# Nanobody design against a DUF4365 domain-containing protein from Orbaceae

Target sequence: MKTTVVKFATTFKLKGKWSKEAKKNNVTLTKWIINKLNSDFEFDCNQHVDLHNDISPSQRYFILLTVPIEYKGYWVLESRLLEKKLRVWIVNKLNHGLD

Starting nanobody, numbered sequentially along the chain: QVQLQESGGGLVQPGGSLRLSCAASGGSAINSKTSWVRQAPGEGREWVSSILSRNGRTFYADSVKGRFTIARDNVKNTLYLLMDSLKSDDTAVYYCAKIDKSSSGELSLHWGQGTQVTVSS

The predicted pose of the binder on its target:
Amino acid sequence: MKTTVVKFATTFKLKGKWSKEAKKNNVTLTKWIINKLNSDFEFDCNQHVDLHNDISPSQRYFILLTVPIEYKGYWVLESRLLEKKLRVWIVNKLNHGLD
Amino acid sequence: QVQLQESGGGLVQPGGSLRLSCAASGGSAINSKTSWVRQAPGEGREWVSSILSRNGRTFYADSVKGRFTIARDNVKNTLYLLMDSLKSDDTAVYYCAKIDKSSSGELSLHWGQGTQVTVSS
Repeated sequence: MKTTVVKFATTFKLKGKWSKEAKKNNVTLTKWIINKLNSDFEFDCNQHVDLHNDISPSQRYFILLTVPIEYKGYWVLESRLLEKKLRVWIVNKLNHGLD
Repeated sequence: QVQLQESGGGLVQPGGSLRLSCAASGGSAINSKTSWVRQAPGEGREWVSSILSRNGRTFYADSVKGRFTIARDNVKNTLYLLMDSLKSDDTAVYYCAKIDKSSSGELSLHWGQGTQVTVSS
């Protein structure tokens, strides 16, 4: 199986929220993220989340995923459908349904 | 090669109804996701609704839930958007878009040319 890398920035606060959700589901953060990005559930991607421009470089947390090429390919096409950068699409989908 | 053509747009009064169609040729009927996306003048694109070919699940933006219905006719290879209770805010060019997976596993994104919906206020 051929794999590729997806790297995206987030905040410690958001990573903390996602980690709590992963713990509730008894999975690693990486597994929770991949499951969420691959889920059939569509989200309202018209909502705007701007993390990168509002965060000092020293406060960013980077997440790196190694995934099958097909996963990244699908996520890229979804982001293009909505005229979003891949990072924006990812963060919006991970936050959907979280308070 | 996938080709998409929208039709059914027009001028309608607030509270009115329209049915949009998206005729598809080519591509996989089973391994695709088809979406409606709209763009009002001077605005960015806004996702409206999607349907998954594999399981038929449907999804809607909060702004259209309860008013719009997405449906697919597999015999005609045609996607529909049934729009009820139309508001002036629904005025836009409506595009259908398809993410298709070929039998070789290759992913591609395809767009129609759009159809204008105008809700006079």

All structures were computer models, and every binding outcome was predicted from them rather than measured.

## Round 1

The nanobody first received p.Ile30Ser + p.Leu52Val + p.Asn55Asp. In CDR2, Leu52 lay against target Asp40 and Asn55 hydrogen-bonded to it, while CDR1's Ile30 had no stable partner. The changes were predicted to weaken binding and were dropped. No reliable complex emerged, but Asp55 may have repelled target Asp40.

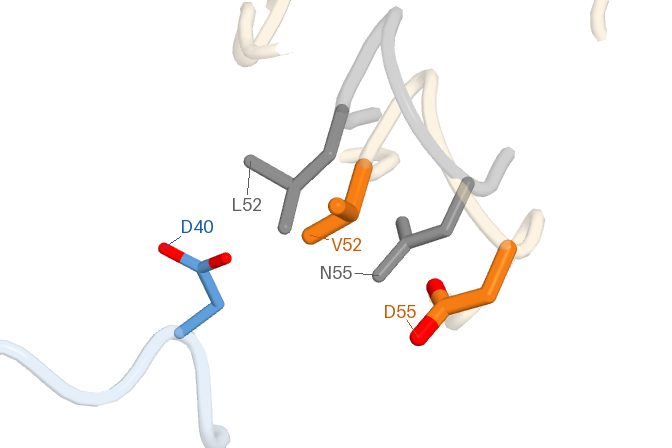
Changes p.Leu52Val + p.Asn55Asp beside target Asp40, with old side chains gray, new ones orange and target residues blue. Here and below, any dashes link polar atoms that lie close in one sampled model; the discussion ignores those that don't recur across predictions.

## Round 2

Next came p.Asn55His + p.Phe59Asn + p.Ala97Val. Asn55 had bonded to target Asp40, CDR2's Phe59 had covered target Asp40, Phe41 and Glu42, and CDR3's Ala97 had grazed target Leu81. This set was expected to hurt badly. The nanobody's placement became uncertain, perhaps partly because asparagine could not replace a broad aromatic surface.

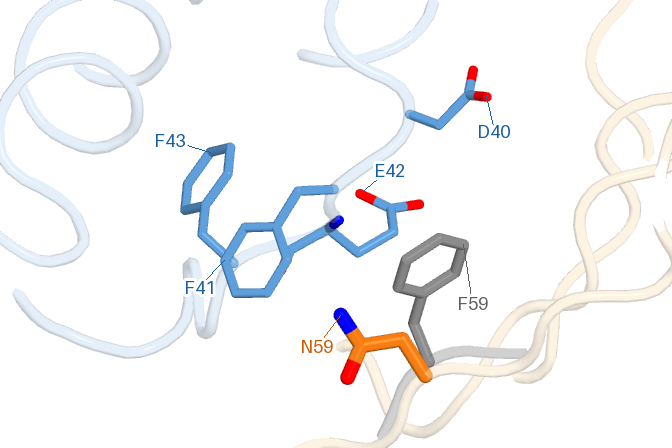
Change p.Phe59Asn, overlaid on the earlier pose, near target Asp40 through Phe43.

## Round 3

The pair p.Ser35Thr + p.Ala97Gly altered CDR1 and CDR3 residues that only brushed target Leu81. Weaker binding was predicted, with no dependable pose. Such light contacts did not explain the result.

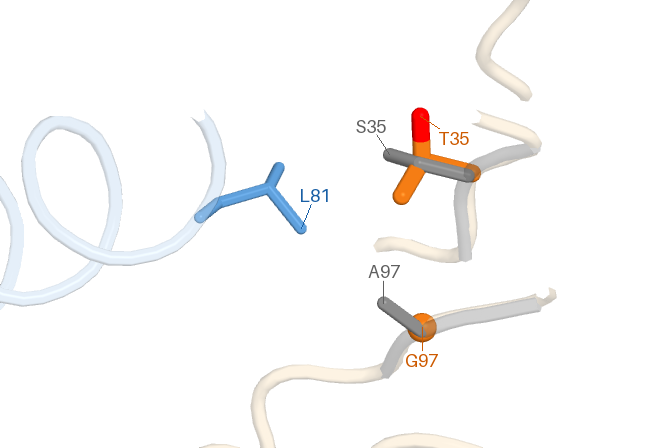
Changes p.Ser35Thr + p.Ala97Gly beside target Leu81.

## Round 4

In p.Phe59Leu + p.Leu107Arg, the ring covering target Asp40 through Glu42 was replaced, along with a CDR3 leucine resting on target Gly73 and Tyr74. The pair was expected to hurt, so the starting nanobody remained the best design so far. New contacts could not be assigned, though a charged arginine plausibly suited that uncharged patch of helix poorly.

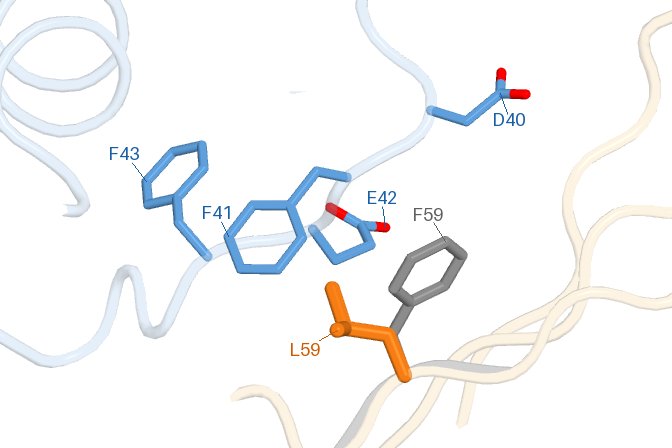
Change p.Phe59Leu, overlaid on the earlier pose, near target Asp40 through Phe43.

## Round 5

The changes p.Thr34Ser + p.Lys101Met + p.Ser103Pro affected one CDR1 and two CDR3 residues, none in stable contact with the target. Together they were predicted to strengthen binding, and all were carried forward. The new residues also lacked lasting contacts, but the nanobody's Leu109 shifted its packing from target Arg80 to Leu77. The benefit may have been indirect, for instance through proline restricting CDR3, but no single change could be credited.

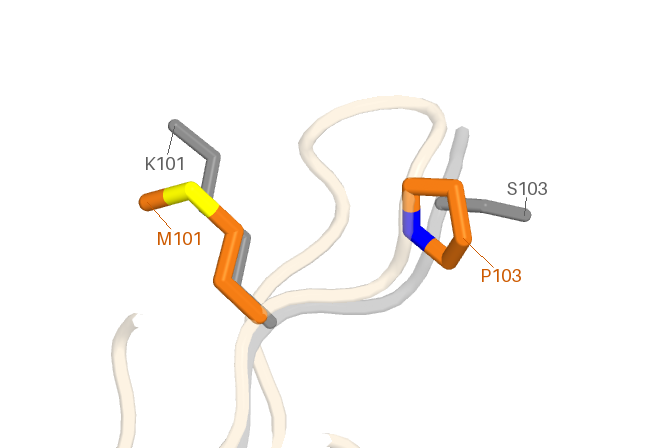
Changes p.Lys101Met + p.Ser103Pro, with no target residue near enough to draw.

## Round 6

The updated design received p.Ser28Thr + p.Ile30Ser + p.Leu52Asp. Of the old residues, only Leu52 had a consistent partner, target Asp40. Binding was predicted to weaken sharply. Although the complex was poorly defined, placing one carboxylate beside another was a likely cost.

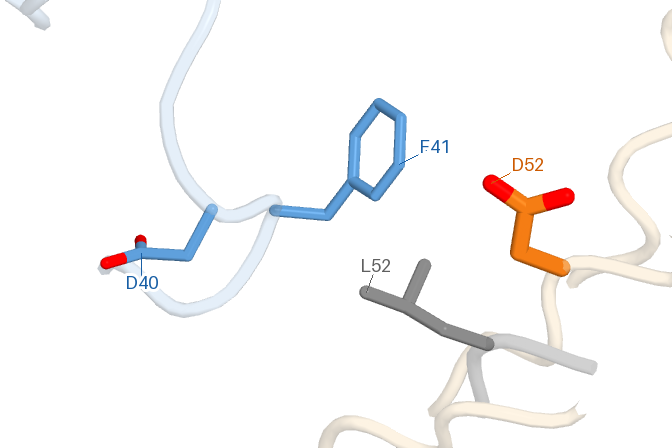
Change p.Leu52Asp beside target Asp40 and Phe41.

## Round 7

This round combined p.Asn55Arg + p.Leu109Tyr. By now Asn55 had no regular contact, while CDR3's Leu109 sat against target Leu77. The combination was expected to hurt greatly, and no trustworthy pose was found. A rigid tyrosine ring may have been too bulky for a spot where two leucines had met.

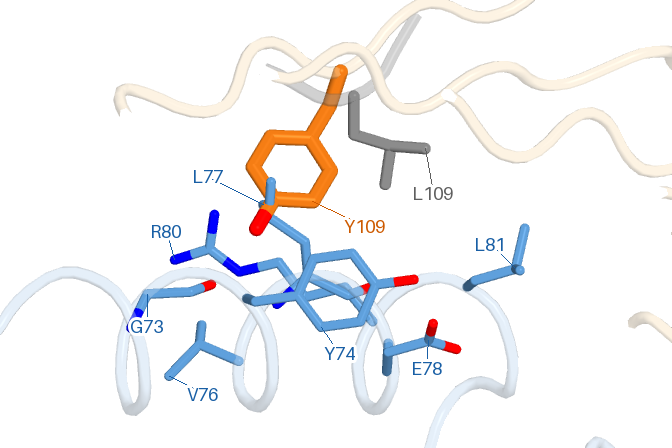
Change p.Leu109Tyr, overlaid on the earlier pose, near target Leu77, Arg80 and Leu81.

## Round 8

With p.Arg57Tyr + p.Phe59Pro + p.Leu109Tyr, the changes covered the unengaged Arg57, Phe59 on target Asp40, and Leu109 on target Leu77. Much weaker binding was predicted, without a settled pose. Tyrosine may again have crowded the target helix, and proline, lacking a backbone amide hydrogen, could have distorted the CDR2 strand.

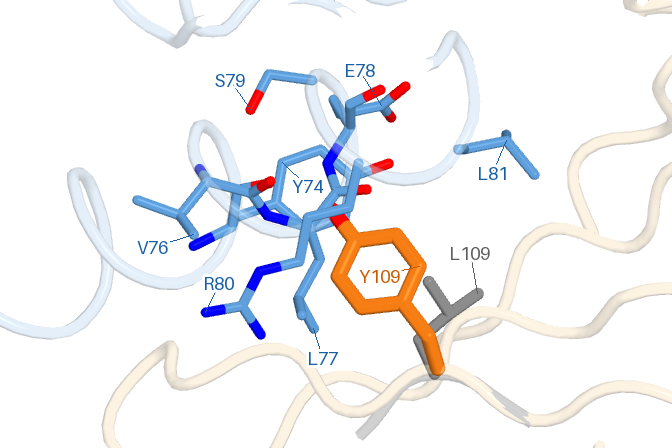
Change p.Leu109Tyr, overlaid on the earlier pose, near target Tyr74, Leu77 and Leu81.

## Round 9

The set p.Ala29Ser + p.Ser34Thr + p.Ile99Arg changed two CDR1 residues without stable contacts and CDR3's Ile99, which nestled against target Tyr74, Leu77 and Glu78. It was expected to hurt severely. The new interface could not be defined, but burying a charge against the target's tyrosine and leucine probably outweighed any attraction to its glutamate.

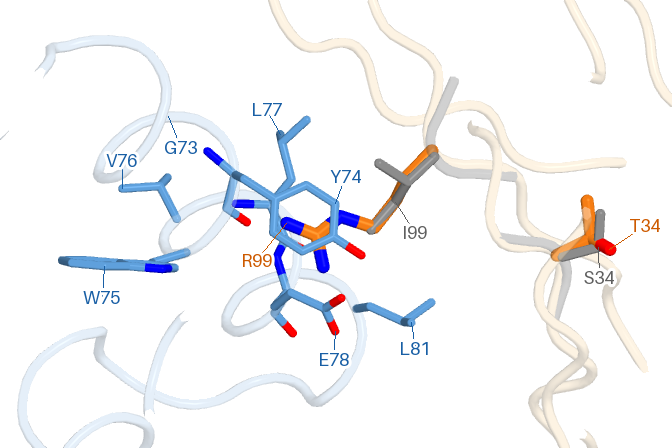
Changes p.Ile99Arg + p.Ser34Thr, overlaid on the earlier pose, near target Tyr74, Leu77 and Glu78.

## Round 10

Before p.Lys33Asp + p.Arg54Tyr + p.Phe59Asn, CDR1's Lys33 formed a salt bridge with target Glu78, Arg54 had no fixed partner, and Phe59 touched target Asp40. The variant was predicted to weaken binding greatly and could not be placed reliably. Removing two positive charges and adding a negative one likely worked against this acidic surface.

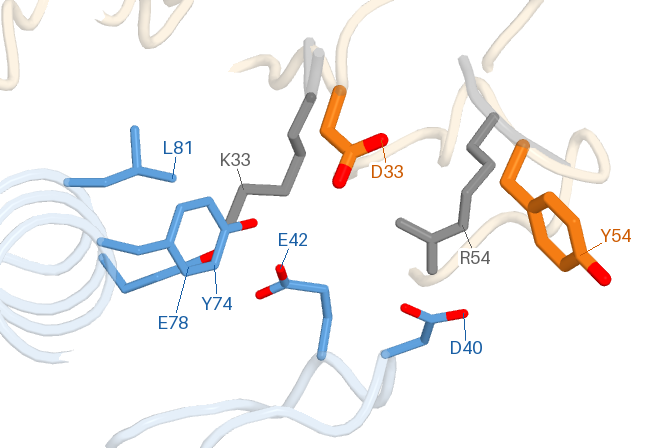
Changes p.Arg54Tyr + p.Lys33Asp, overlaid on the earlier pose, near target Asp40, Glu42 and Glu78.

## Round 11

In CDR1, p.Asn31Ser + p.Ser34Thr replaced two residues that lacked lasting target contacts. The pair was expected to help and entered the best design so far, restoring the original Thr34. Ser31 lay against target Phe41 and hydrogen-bonded to the backbone of target Glu42, while Thr34 stayed unengaged. The nanobody's Asn55 also gained contact with target Glu42, and its Ile99 with target Phe41. The smaller serine may have let the target loop approach more closely, although it was not tested alone.

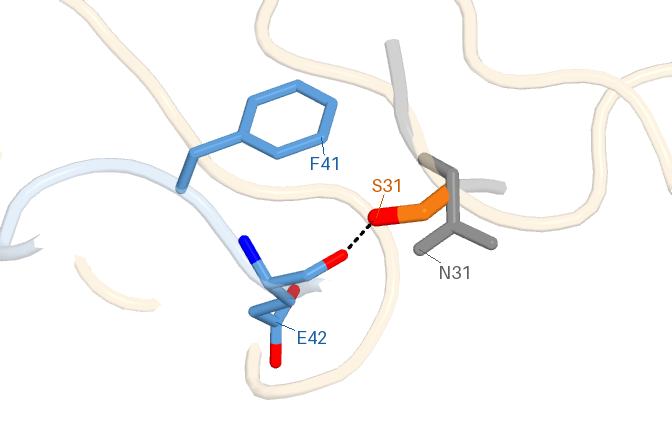
Change p.Asn31Ser beside target Phe41 and Glu42.

## Round 12

CDR2 then received p.Leu52Tyr + p.Ser53His. Leu52 had spanned target Asp40, Phe41 and Glu42, and Ser53 had skimmed that glutamate. Binding was predicted to weaken substantially. Tyr52 kept those neighbors and added hydrogen bonds to target Glu42 and the Phe41 backbone, while His53 found no stable partner. However, the nanobody shifted: despite gains elsewhere, its Ser31 lost the hydrogen bond and its Lys33 traded a salt bridge with target Asp40 for one with Glu42. The larger side chains apparently displaced a better arrangement.

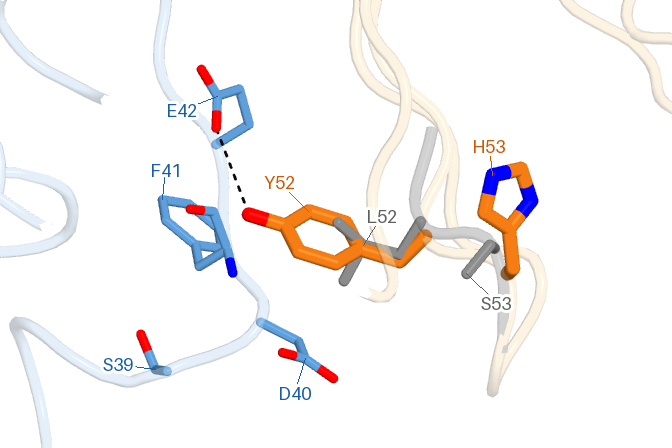
Changes p.Leu52Tyr + p.Ser53His beside target Ser39 through Glu42.

## Round 13

The next set was p.Ser35Arg + p.Ser108Thr + p.Leu109Ser. Ser35 and Ser108 had lightly touched target Leu81 and Leu77, respectively, and Leu109 had pressed against both. The changes were expected to hurt considerably, leaving no credible pose. Ser109 probably gave up hydrophobic packing, while Arg35 may have lacked room.

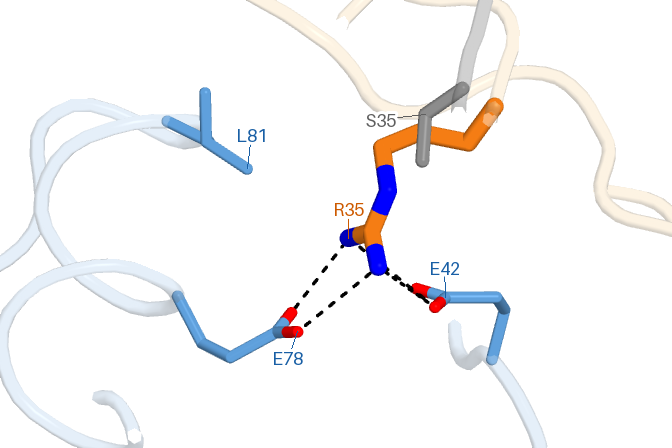
Change p.Ser35Arg near target Glu42, Glu78 and Leu81.

## Round 14

The pair p.Ile30Ser + p.Leu52Val shortened Ile30, now against target Asp44, and Leu52, against target Asp40 through Glu42. Far weaker binding was predicted. Neither new residue held a contact, and the nanobody moved. Its Arg57 took over the salt bridge to target Asp40 from Lys33, and its Ser31 lost the hydrogen bond. The longer side chains may have braced the target loop.

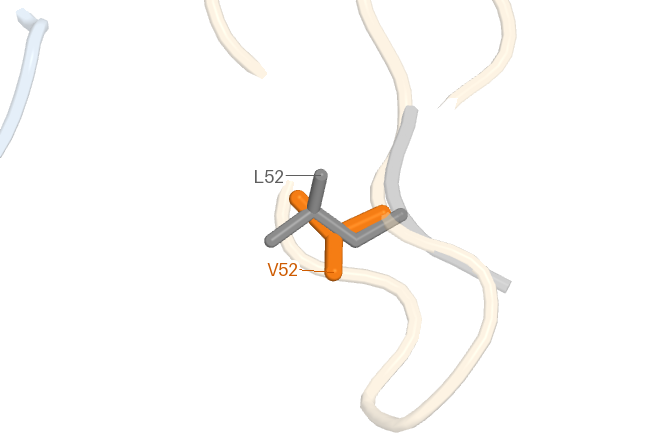
Change p.Leu52Val, with the old nanobody overlaid on the new pose and no target residue near enough to draw.

## Round 15

In p.Arg57Thr + p.Gly105Ala + p.Leu109Ser, the first two positions had only grazed target Ser39 and Glu70, respectively, whereas Leu109 had covered target Leu77 and Leu81. This set was expected to hurt markedly. The binding geometry was unclear, but losing the nonpolar leucine was again a plausible cause.

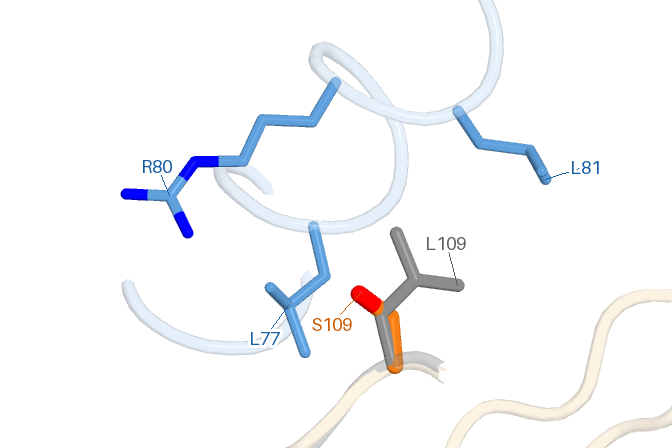
Change p.Leu109Ser, overlaid on the earlier pose, near target Leu77, Arg80 and Leu81.

## Round 16

The changes p.Ser31Ile + p.Leu52Val + p.Asn55Asp all faced the target's Asp40 to Glu42 loop, where Leu52 packed and both Ser31 and Asn55 hydrogen-bonded to target Glu42. They were predicted to weaken binding. Ile31 touched target Phe41 and Glu42 without the hydrogen bond, and Val52 no longer reached target Phe41. Asp55 kept its backbone bond but brought a negative charge close to target Glu42. Each probably contributed, outweighing a new contact between framework Trp47 and target Leu82.

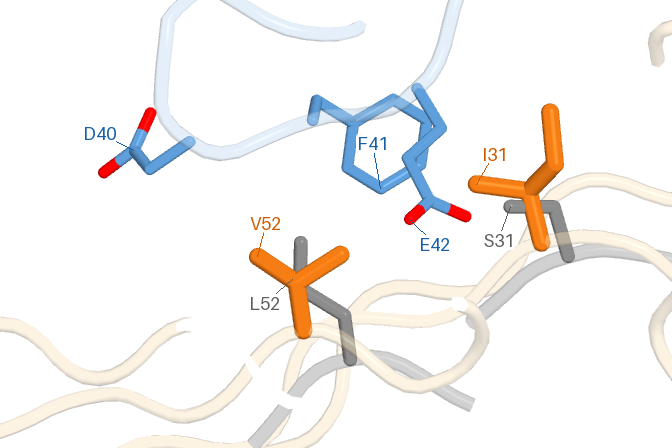
Changes p.Leu52Val + p.Ser31Ile beside target Asp40, Phe41 and Glu42.

## Round 17

This round applied p.Ser28Thr + p.Ser31Asn + p.Ile99Arg. Ser28 had no regular partner, Ser31 met target Phe41 and Glu42, and Ile99 sat among target Phe41, Tyr74, Leu77 and Glu78. The changes were expected to hurt badly, and no convincing complex resulted. Arginine likely disrupted that mostly nonpolar cluster, and asparagine may have forfeited serine's hydrogen bond.

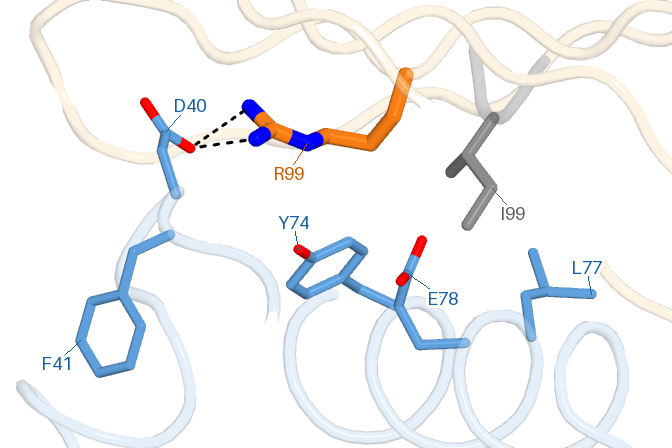
Change p.Ile99Arg near target Phe41, Tyr74, Leu77 and Glu78.

## Round 18

With p.Thr34Ser + p.Ile99Arg, the unengaged Thr34 changed alongside the isoleucine contacting target Phe41, Tyr74, Leu77 and Glu78. Binding was predicted to weaken sharply, with no reliable pose. Because Ser34 had been tolerated earlier, arginine was the likelier cause.

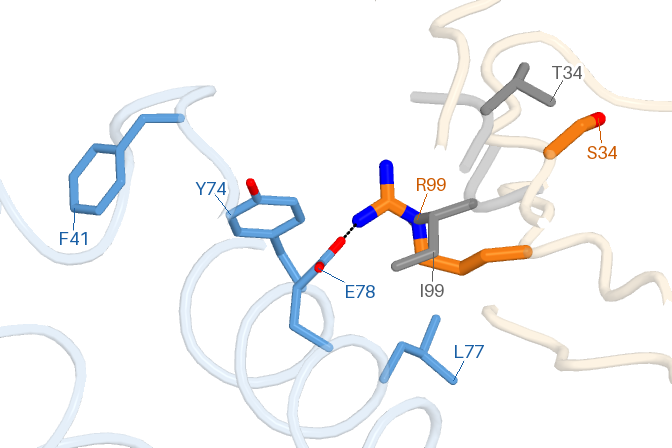
Changes p.Ile99Arg + p.Thr34Ser near target Phe41, Tyr74, Leu77 and Glu78.

## Final design and what the predictions favored

The best design overall came from round 11. It differed from the start by p.Asn31Ser + p.Lys101Met + p.Ser103Pro and was predicted to bind much more strongly, with moderate confidence in its modeled interface.

Final nanobody: QVQLQESGGGLVQPGGSLRLSCAASGGSAISSKTSWVRQAPGEGREWVSSILSRNGRTFYADSVKGRFTIARDNVKNTLYLLMDSLKSDDTAVYYCAKIDMSPSGELSLHWGQGTQVTVSS

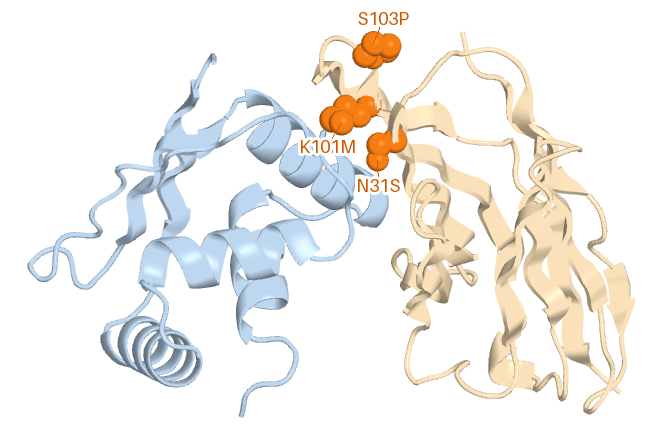
The final complex, with the target pale blue, the nanobody pale orange and side chains differing from the start as orange spheres.

The predictions favored nonpolar side chains along the target's Tyr74, Leu77 and Leu81, supplied by the nanobody's Ile99, Leu107 and Leu109 and framework Val37 and Trp111. At the target's Asp40 to Asp44 loop, they favored a small hydrogen-bonding Ser31, a neutral Asn55, a medium-sized Leu52, and packing from Ile30, Phe59 and Met101. Positive residues met the surrounding acids: Lys33 paired with target Asp40 and Glu78, and framework Arg45 with target Glu83.

Because changes always came in groups, these preferences remained inferences. On the nanobody, the predictions argued against aspartate at 33, 52 or 55, arginine at 99 or 107, valine or tyrosine at 52, serine or tyrosine at 109, and losing the ring at 59.